Interviewer: The target is UPF0435 protein SERP1418 from Staphylococcus epidermidis: MSLSNEEMISNIRQKLNIVNQALFNPEKFKSTPHQDISEIYEFVMSKDSFSPSEVTAIADHLGQLRQDMED

The starting antibody Fv is: VH: QVQLVQSGAEVKKPGSSVKVSCKASGYNFTSSSMNWVRQAPGQGLEYLGIIFPSIDMENYNEKFKGRVTITADKSTSTAYMELSSLRSEDTAVYYCARRARNRRGGSYGIAVWGQGTMVTVSS VL: DVVMTQSPLSLPVTLGQPASISCRSSQSLVNPDGVSLLYWFQQRPGQSPRRLIYQASNRDSGVPDRFSGSGSGTDFTLKISRVEAEDVGVYYCMQSLRILVTFGQGTKLEIK

Predicted starting complex, target first:
């Protein structure tokens, strides 16, 4: 897998039909370990569609990844 | 400390199913993926699949698709693995294992293993 | 699928002598962070696996410094500088490039 963190986040936003680009700003994930993003990316890209509750869960998980990177 | 405590040993007849539990403590259960691995007597490690509890999504080793089901109960911090249509070659120790995630970088691969659950399939 | 191949599969060693275990992957394990996603585990008789080395060369906490990991890309080595009796067991490499991990076949280390 050769996608960058920013590319993976952008692809997740597109897959989930998120039109507000301030939501999940890819630049905020530059320093996140690639494995953390690639893990969720593989799950998200394996599924065709998502309910609103699934979209919320994915968003919450990505928010948690950012918080885990702060001291 | 992180702990994974699995359910006890089981003896099963061919054709039946088994469901093994893995109770996690000492970390945020929903923030890491849980993996299942088995080991037949005298053999190597064989990967079964993974679940990510926060998004309730799973993925399976192709060899076991159709026979394995991995689930998680966030309210009890417990993951489950169910294997159906058991055969004698499914006799193995079944492990749950947590993929580590560390806010100071590092990791990550499988780091913490449960104690294992012996499943014996015999007539 | 990423295939992991270990050699040797059986490794009898005299106490106090060095041991070396090879692991080869069918494709590069380097991710975009430049990290080799290769892991080494030790399984003592009757026990669960224990992680020794993460990301090819980093020792886990509590692992004696006689254990070292090296390599990048597709070829990796676990070395034990002086084998002790407590080192008896089976050693596995594992790739974590994908969410579905794969293991090498295992190398059984024995004292001869």
């Amino acid at each position: 897998m050769s996608l960058s963190n920013e590319e993976m986040i952008s692809n997740i936003r597109q897959k989930l039909n998120i039109v507000n680009q301030a939501l999940f700003n890819p630049e905020k994930f530059k320093s996140t370990p690639h494995q953390d993003i690639s893990e969720i990316y593989e799950f998200v890209m394996s599924k065709d569609s998502f309910s609103p509750s699934e979209v919320t869960a994915i968003a919450d998980h990505l928010g948690q990844l950012r918080q885990d990177m702060e001291d | 400390q992180v702990q994974l405590v699995q359910s006890g040993a089981e003896v099963k007849k061919p054709g039946s199913s088994v469901k093994v539990s893995c109770k996690a403590s000492g970390y945020n259960f929903t923030s890491s993926s849980m993996n299942w691995v088995r080991q037949a007597p005298g053999q190597g490690l064989e990967y079964l699949g993974i679940i990510f509890p926060s998004i309730d999504m799973e993925n399976y080793n192709e060899k076991f698709k159709g026979r394995v089901t991995i689930t998680a109960d966030k309210s009890t911090s417990t993951a489950y693995m169910e294997l159906s249509s058991l055969r004698s070659e499914d006799t193995a120790v079944y492990y749950c294992a947590r993929r580590a995630r560390n806010r100071r970088g590092g990791s990550y691969g499988i780091a913490v293993w449960g104690q294992g659950t012996m499943v014996t399939v015999s007539s | 699928d990423v295939v992991m191949t270990q050699s040797p599969l059986s490794l009898p060693v005299t106490l106090g002598q060095p041991a070396s275990i090879s692991c080869r992957s069918s494709q590069s394990l380097v991710n975009p962070d430049g990290v080799s996603l290769l892991y080494w585990f030790q399984q003592r008789p009757g026990q669960s696996p224990r992680r020794l080395i993460y990301q090819a060369s980093n020792r886990d906490s509590g692992v004696p410094d006689r254990f070292s990991g090296s390599g990048s890309g597709t070829d990796f080595t676990l070395k034990i500088s002086r084998v002790e009796a407590e080192d008896v067991g089976v050693y596995y490499c594992m790739q974590s490039l994908r969410i579905l991990v794969t293991f090498g076949q295992g190398t059984k280390l024995e004292i001869k």

All structures and outcomes here are computed predictions, not laboratory measurements.

Numbering each chain sequentially, what does light-chain Ile99Arg do?

Designer: Ile99 lies against target Glu39, Glu42 and Phe43. The substitution ranks far lower than the start. Arginine forms a salt bridge with Glu42 but leaves the other two, suggesting that a charge pair cannot replace nonpolar packing here.

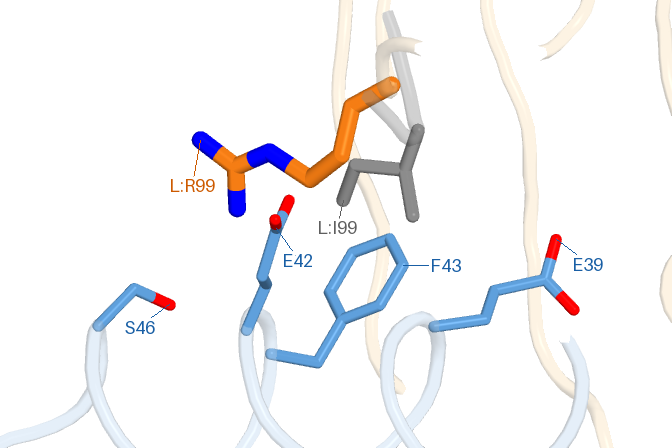
Light-chain Ile99Arg beside target Glu39, Glu42 and Phe43, with the old side chain gray, the new one orange and target residues blue. The close-ups each come from a single predicted structure, whose polar contacts are dashed; the text follows the consensus of the predictions, so the two can differ.

Interviewer: And heavy-chain Ile50His?

Designer: Ile50, in CDR-H2, touches target Phe43. Histidine is predicted to be very harmful. No reliable pose emerges, so a mismatch between its polar ring and the phenylalanine is only a guess.

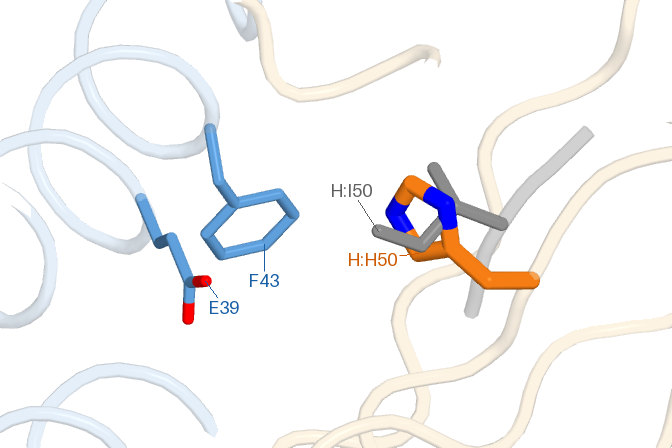
Heavy-chain Ile50His with target Glu39 and Phe43.

Interviewer: Heavy-chain Ser54 hydrogen-bonds to target His61. What about Ser54Arg?

Designer: It ranks higher and becomes the baseline. Arginine keeps that bond and also rests against target His61 and Gln64, so its longer reach probably supplies useful packing.

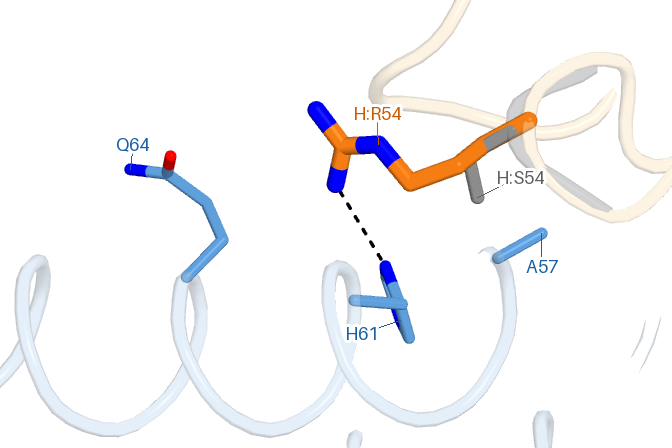
Heavy-chain Ser54Arg near target His61 and Gln64.

Interviewer: How does heavy-chain Glu58Tyr fare?

Designer: Glu58 only grazes target Phe43. The substitution is predicted to be harmless, but is not kept. Tyrosine makes equally little contact, which may explain the indifference.

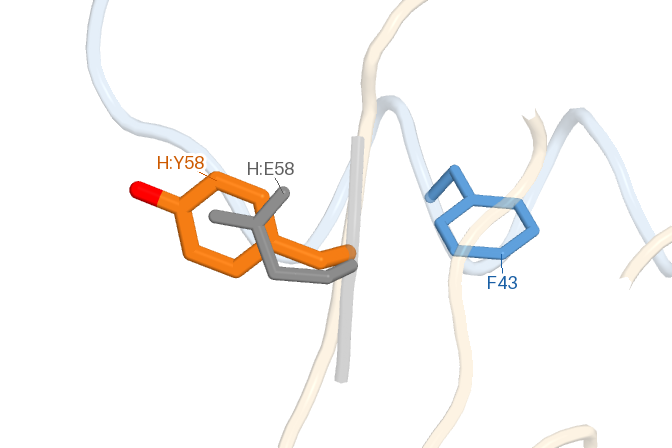
Heavy-chain Glu58Tyr with target Phe43.

Interviewer: And heavy-chain Phe52Arg?

Designer: Phe52 sits against target Glu39, Phe43 and His61. Arginine is expected to hurt badly. It retains only Phe43, while heavy-chain Ile50 loses that residue and heavy-chain Ser33 loses its hydrogen bond to Glu39. A charge probably fits poorly in this largely nonpolar cluster.

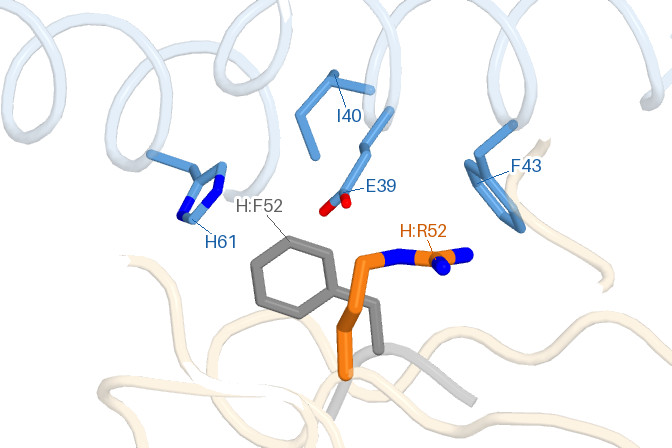
Heavy-chain Phe52Arg among target Glu39, Phe43 and His61.

Interviewer: Heavy-chain Met57 contacts target Phe43, Phe50 and Ile58. What happens with Met57Ile?

Designer: That ranks worse. Isoleucine keeps both phenylalanines but trades target Ile58 for Lys47, and heavy-chain Arg54 loses target His61. Methionine's flexible, unbranched chain may fit this space better.

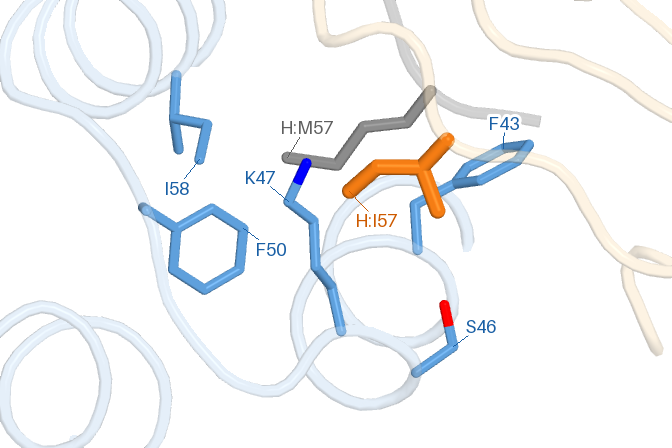
Heavy-chain Met57Ile with target Phe43, Lys47, Phe50 and Ile58.

Interviewer: What about heavy-chain Ser33Asn and Arg54Leu together with light-chain Asp33Asn?

Designer: Ser33 bonds to target Glu39, Arg54 meets target His61 and Gln64, and Asp33 bonds to the backbone of target His34. The combination ranks lower. Both asparagines preserve the hydrogen bonds, while leucine touches target Ala57 and His61 without one, and the pose shifts. No single substitution can be blamed.

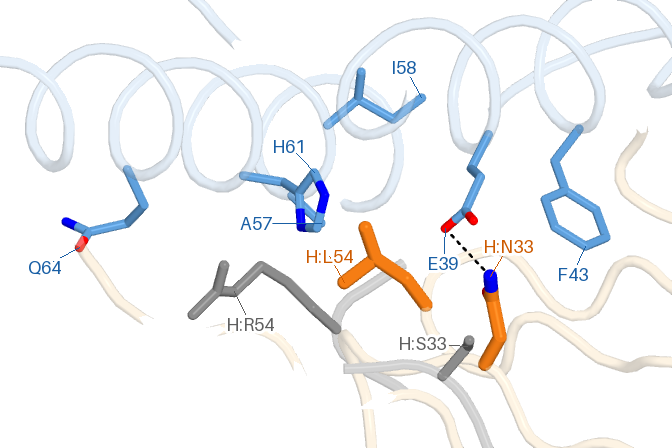
Heavy-chain Arg54Leu and Ser33Asn with target Glu39, Phe43, Ala57 and His61.

Interviewer: In CDR-H3, heavy-chain Arg103 forms a salt bridge with target Asp68. What does Arg103His do?

Designer: It is expected to help slightly and is carried forward. Histidine gives up Asp68 and merely brushes target Met69 and Glu70, so the contacts do not explain the gain.

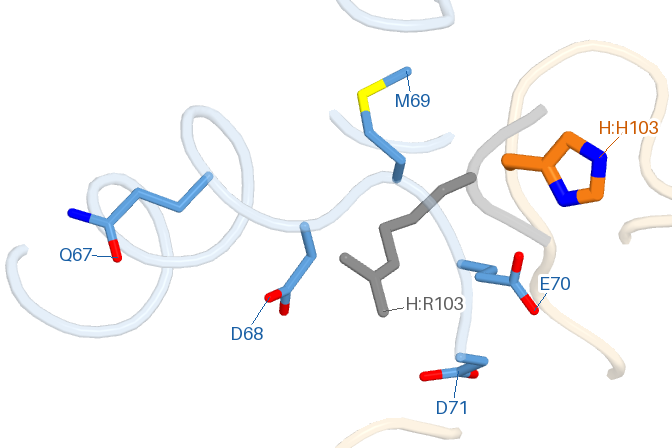
Heavy-chain Arg103His near target Asp68, Met69 and Glu70.

Interviewer: And light-chain Ile99Leu, at the contact with target Glu39, Glu42 and Phe43?

Designer: It ranks level with the baseline, which stays. Leucine keeps all three contacts and the hydrogen bond from its own backbone to Glu42, as seems reasonable for a nonpolar residue of equal size.

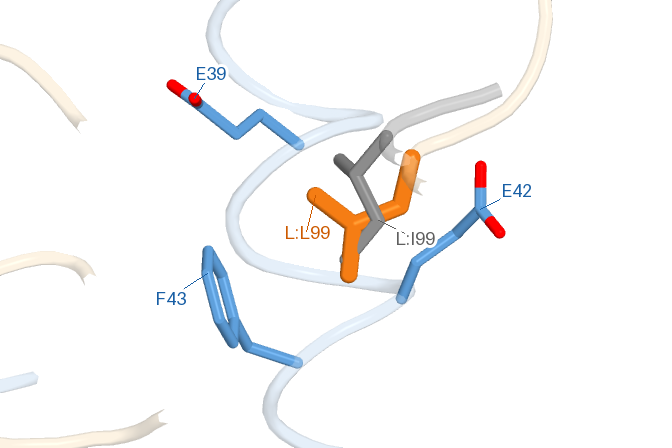
Light-chain Ile99Leu beside target Glu39, Glu42 and Phe43.

Interviewer: What about heavy-chain Ser31Lys?

Designer: Ser31, in CDR-H1, has no consistent target contact. Lysine is predicted to be harmless and is not adopted. It pairs with target Asp68, but heavy-chain Arg99 loses its salt bridge to target Glu39, perhaps cancelling any benefit.

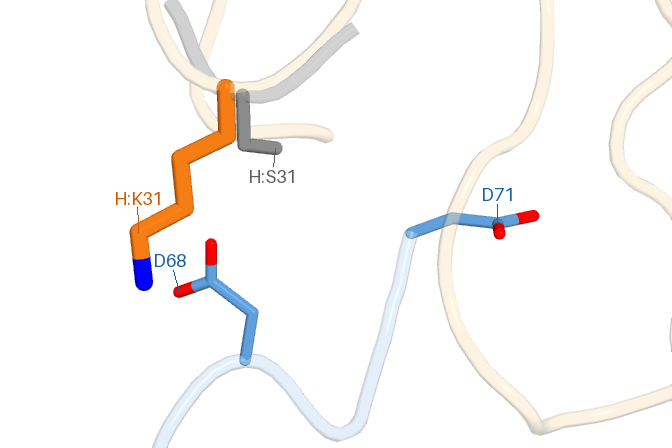
Heavy-chain Ser31Lys near target Asp68 and Asp71.

Interviewer: Heavy-chain Arg101 rests against target Asp36. How does Arg101His compare?

Designer: It ranks about the same, so arginine stays. Histidine touches target Phe43 and hydrogen-bonds to target Glu39, while heavy-chain Ser33 loses its own bond there. That looks like an even exchange.

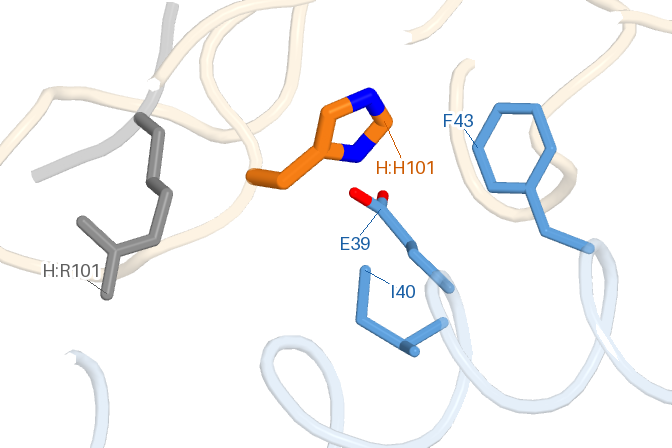
Heavy-chain Arg101His with target Glu39 and Phe43, the old binder overlaid on the new pose.

Interviewer: And heavy-chain Met57Trp, where methionine meets target Phe43, Phe50 and Ile58?

Designer: This trial ranks far worse. The pose shifts, tryptophan lies against target Glu42 and Phe43, and heavy-chain Ile50 and Phe52 both lose Phe43. The rigid double ring is probably too bulky for methionine's place.

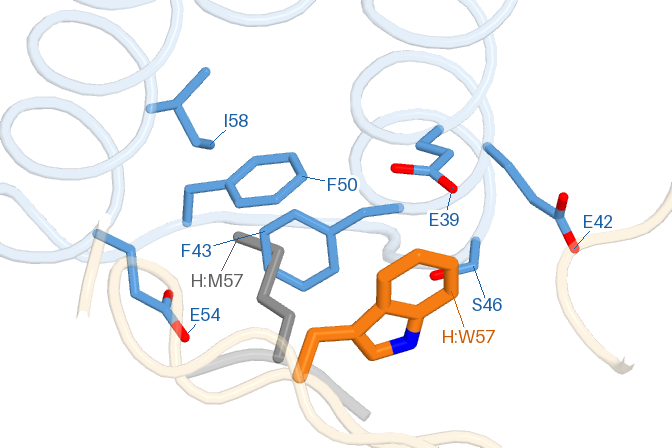
Heavy-chain Met57Trp with target Glu42, Phe43, Phe50 and Ile58.

Interviewer: What comes of heavy-chain Ser33Leu and Arg101Asn with light-chain Ile99Tyr?

Designer: Ser33 bonds to target Glu39, Arg101 touches target Asp36, and Ile99 spans target Glu39, Glu42 and Phe43. Together the substitutions are predicted to be harmful. Leucine reaches Phe43 but cannot make serine's bond, asparagine hardly meets the target, and tyrosine loses Glu39. Their separate effects are unresolved.

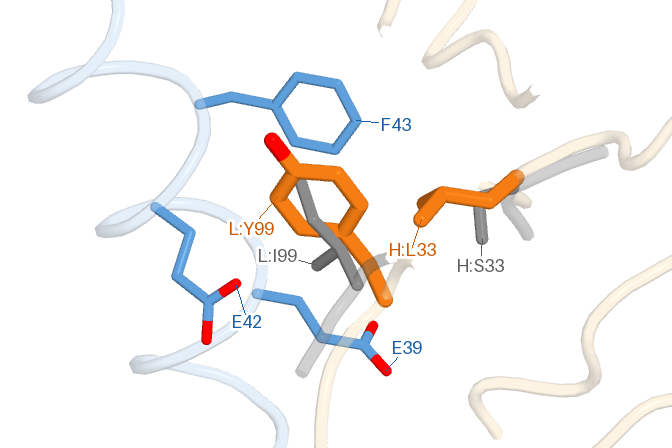
Light-chain Ile99Tyr and heavy-chain Ser33Leu with target Glu39, Glu42 and Phe43.

Interviewer: And light-chain Asn31Asp, Pro32Gly and Ile99Leu together?

Designer: In CDR-L1, Asn31 skims target His34 and Gln35, and Pro32 touches target Ser2 and His34, while Ile99 has its usual partners. The ranking hardly moves, and the baseline stands. Aspartate hydrogen-bonds to Gln35, glycine's backbone bonds to His34, and leucine holds target Glu42 and Phe43. The new bonds may simply offset lost packing.

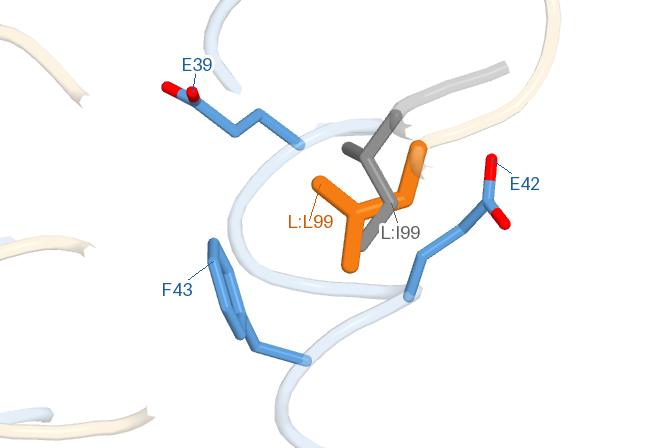
Light-chain Ile99Leu with target Glu39, Glu42 and Phe43.

Interviewer: What about light-chain Ile99His, again facing target Glu39, Glu42 and Phe43?

Designer: Histidine is expected to hurt. It adds a hydrogen bond to Glu42 but no longer covers Glu39. As with arginine, a polar interaction seems a poor replacement for an aliphatic fit.

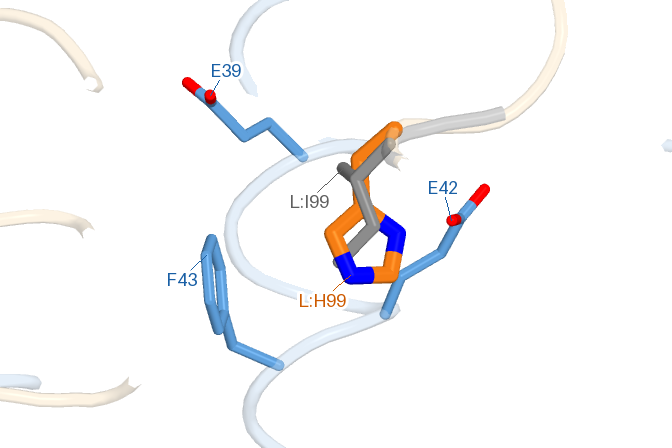
Light-chain Ile99His beside target Glu39, Glu42 and Phe43.

Interviewer: And light-chain Pro32Arg, where proline touches target Ser2 and His34?

Designer: It is predicted to be harmless, and proline is retained. Arginine keeps His34, bonds to the backbone of Ser2 and reaches target Leu3 and Ser4. Extra contacts near a possibly mobile chain end may add little.

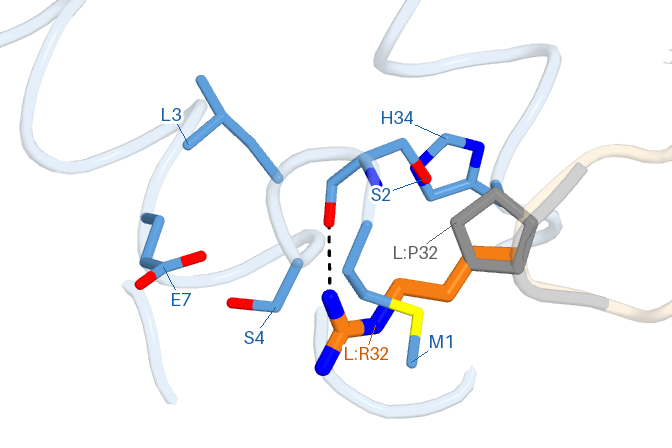
Light-chain Pro32Arg near target Ser2, Leu3, Ser4 and His34.

Interviewer: How about heavy-chain Phe52Leu and His103Arg with light-chain Ile99Leu?

Designer: Phe52 contacts target Glu39, Phe43 and His61, His103 brushes target Met69 and Glu70, and Ile99 covers target Glu39, Glu42 and Phe43. The set ranks better and becomes the baseline. Leu52 keeps Phe43 and His61, Arg103 grazes target Asp68 and Asp71, and Leu99 preserves isoleucine's contacts. Heavy-chain Met57 also gains target Glu54. The packing may settle more comfortably, but no substitution can be credited alone.

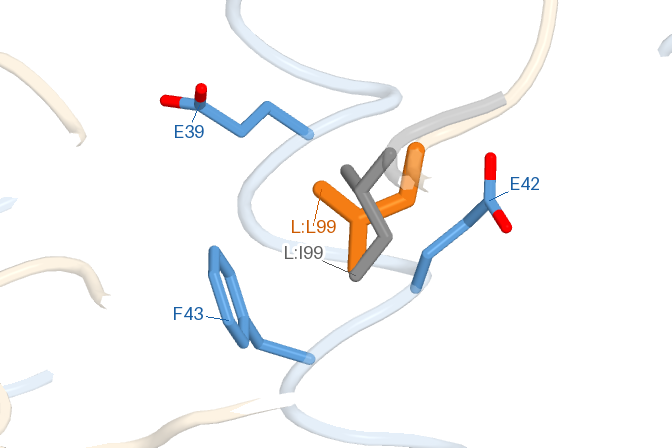
Light-chain Ile99Leu near target Glu39, Glu42 and Phe43.

Interviewer: And heavy-chain Met34Ile, Leu52Ser and Arg54Glu?

Designer: Met34 has no lasting target contact, Leu52 touches target Phe43 and His61, and Arg54 now pairs with target Asp60 while lying against His61 and Gln64. This combination ranks far lower and is dropped. It yields no dependable pose. Lost packing and repulsion from Asp60 are plausible causes, but remain conjecture.

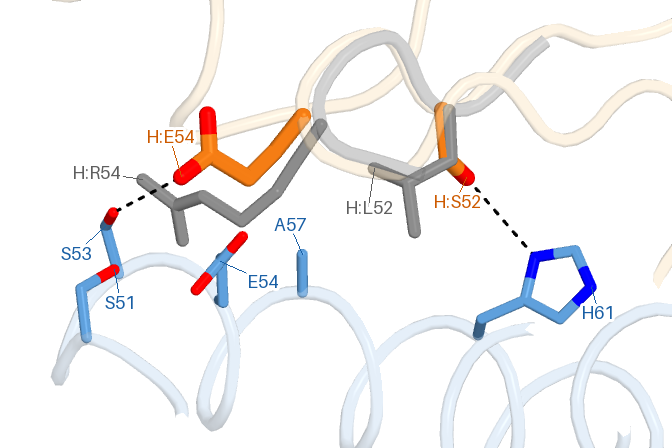
Heavy-chain Arg54Glu and Leu52Ser with target Glu54, Ala57 and His61, the old binder overlaid on the new pose.

Interviewer: Which design ranks highest overall?

Designer: The one carrying heavy-chain Phe52Leu and Ser54Arg and light-chain Ile99Leu, with heavy-chain position 103 back at arginine. It ranks far higher than the start, and its interface is predicted with confidence: VH: QVQLVQSGAEVKKPGSSVKVSCKASGYNFTSSSMNWVRQAPGQGLEYLGIILPRIDMENYNEKFKGRVTITADKSTSTAYMELSSLRSEDTAVYYCARRARNRRGGSYGIAVWGQGTMVTVSS VL: DVVMTQSPLSLPVTLGQPASISCRSSQSLVNPDGVSLLYWFQQRPGQSPRRLIYQASNRDSGVPDRFSGSGSGTDFTLKISRVEAEDVGVYYCMQSLRLLVTFGQGTKLEIK

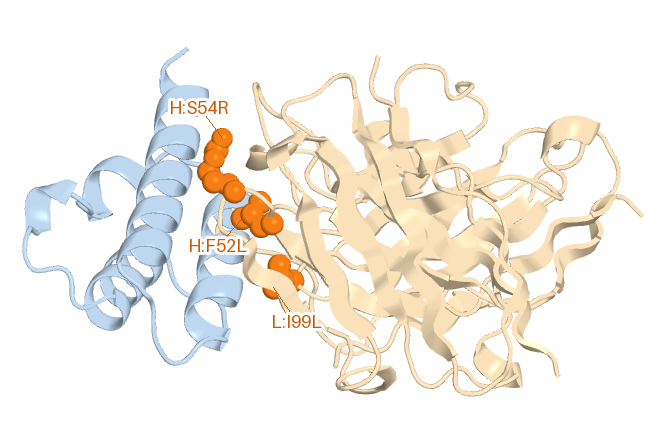
The whole final complex, with the target pale blue, the binder pale orange and side chains that differ from the start as orange spheres.

Interviewer: So what does this target want from a binder?

Designer: The predictions favor a nonpolar cluster around target Phe43, built from heavy-chain Ile50, Ile55, a flexible Met57 and leucine or phenylalanine at 52, plus isoleucine or leucine at light-chain 99. Beside it, they favor arginine at heavy-chain 54, reaching target Asp60, His61 and Gln64.

Polar contacts surround that cluster in the final model. Heavy-chain Ser33 and Arg99 meet target Glu39, light-chain Arg98 pairs with target Glu42, and CDR-L1 hydrogen-bonds to target His34 and Gln35. Heavy-chain 31, 58, 101 and 103 and light-chain 32 matter little in the single substitutions tried.

The predictions argue against charged or polar side chains at heavy-chain 50 and 52 or light-chain 99, and against branching or a bulky ring at heavy-chain 57. An added salt bridge or hydrogen bond is not expected to make up for disturbed packing around target Phe43.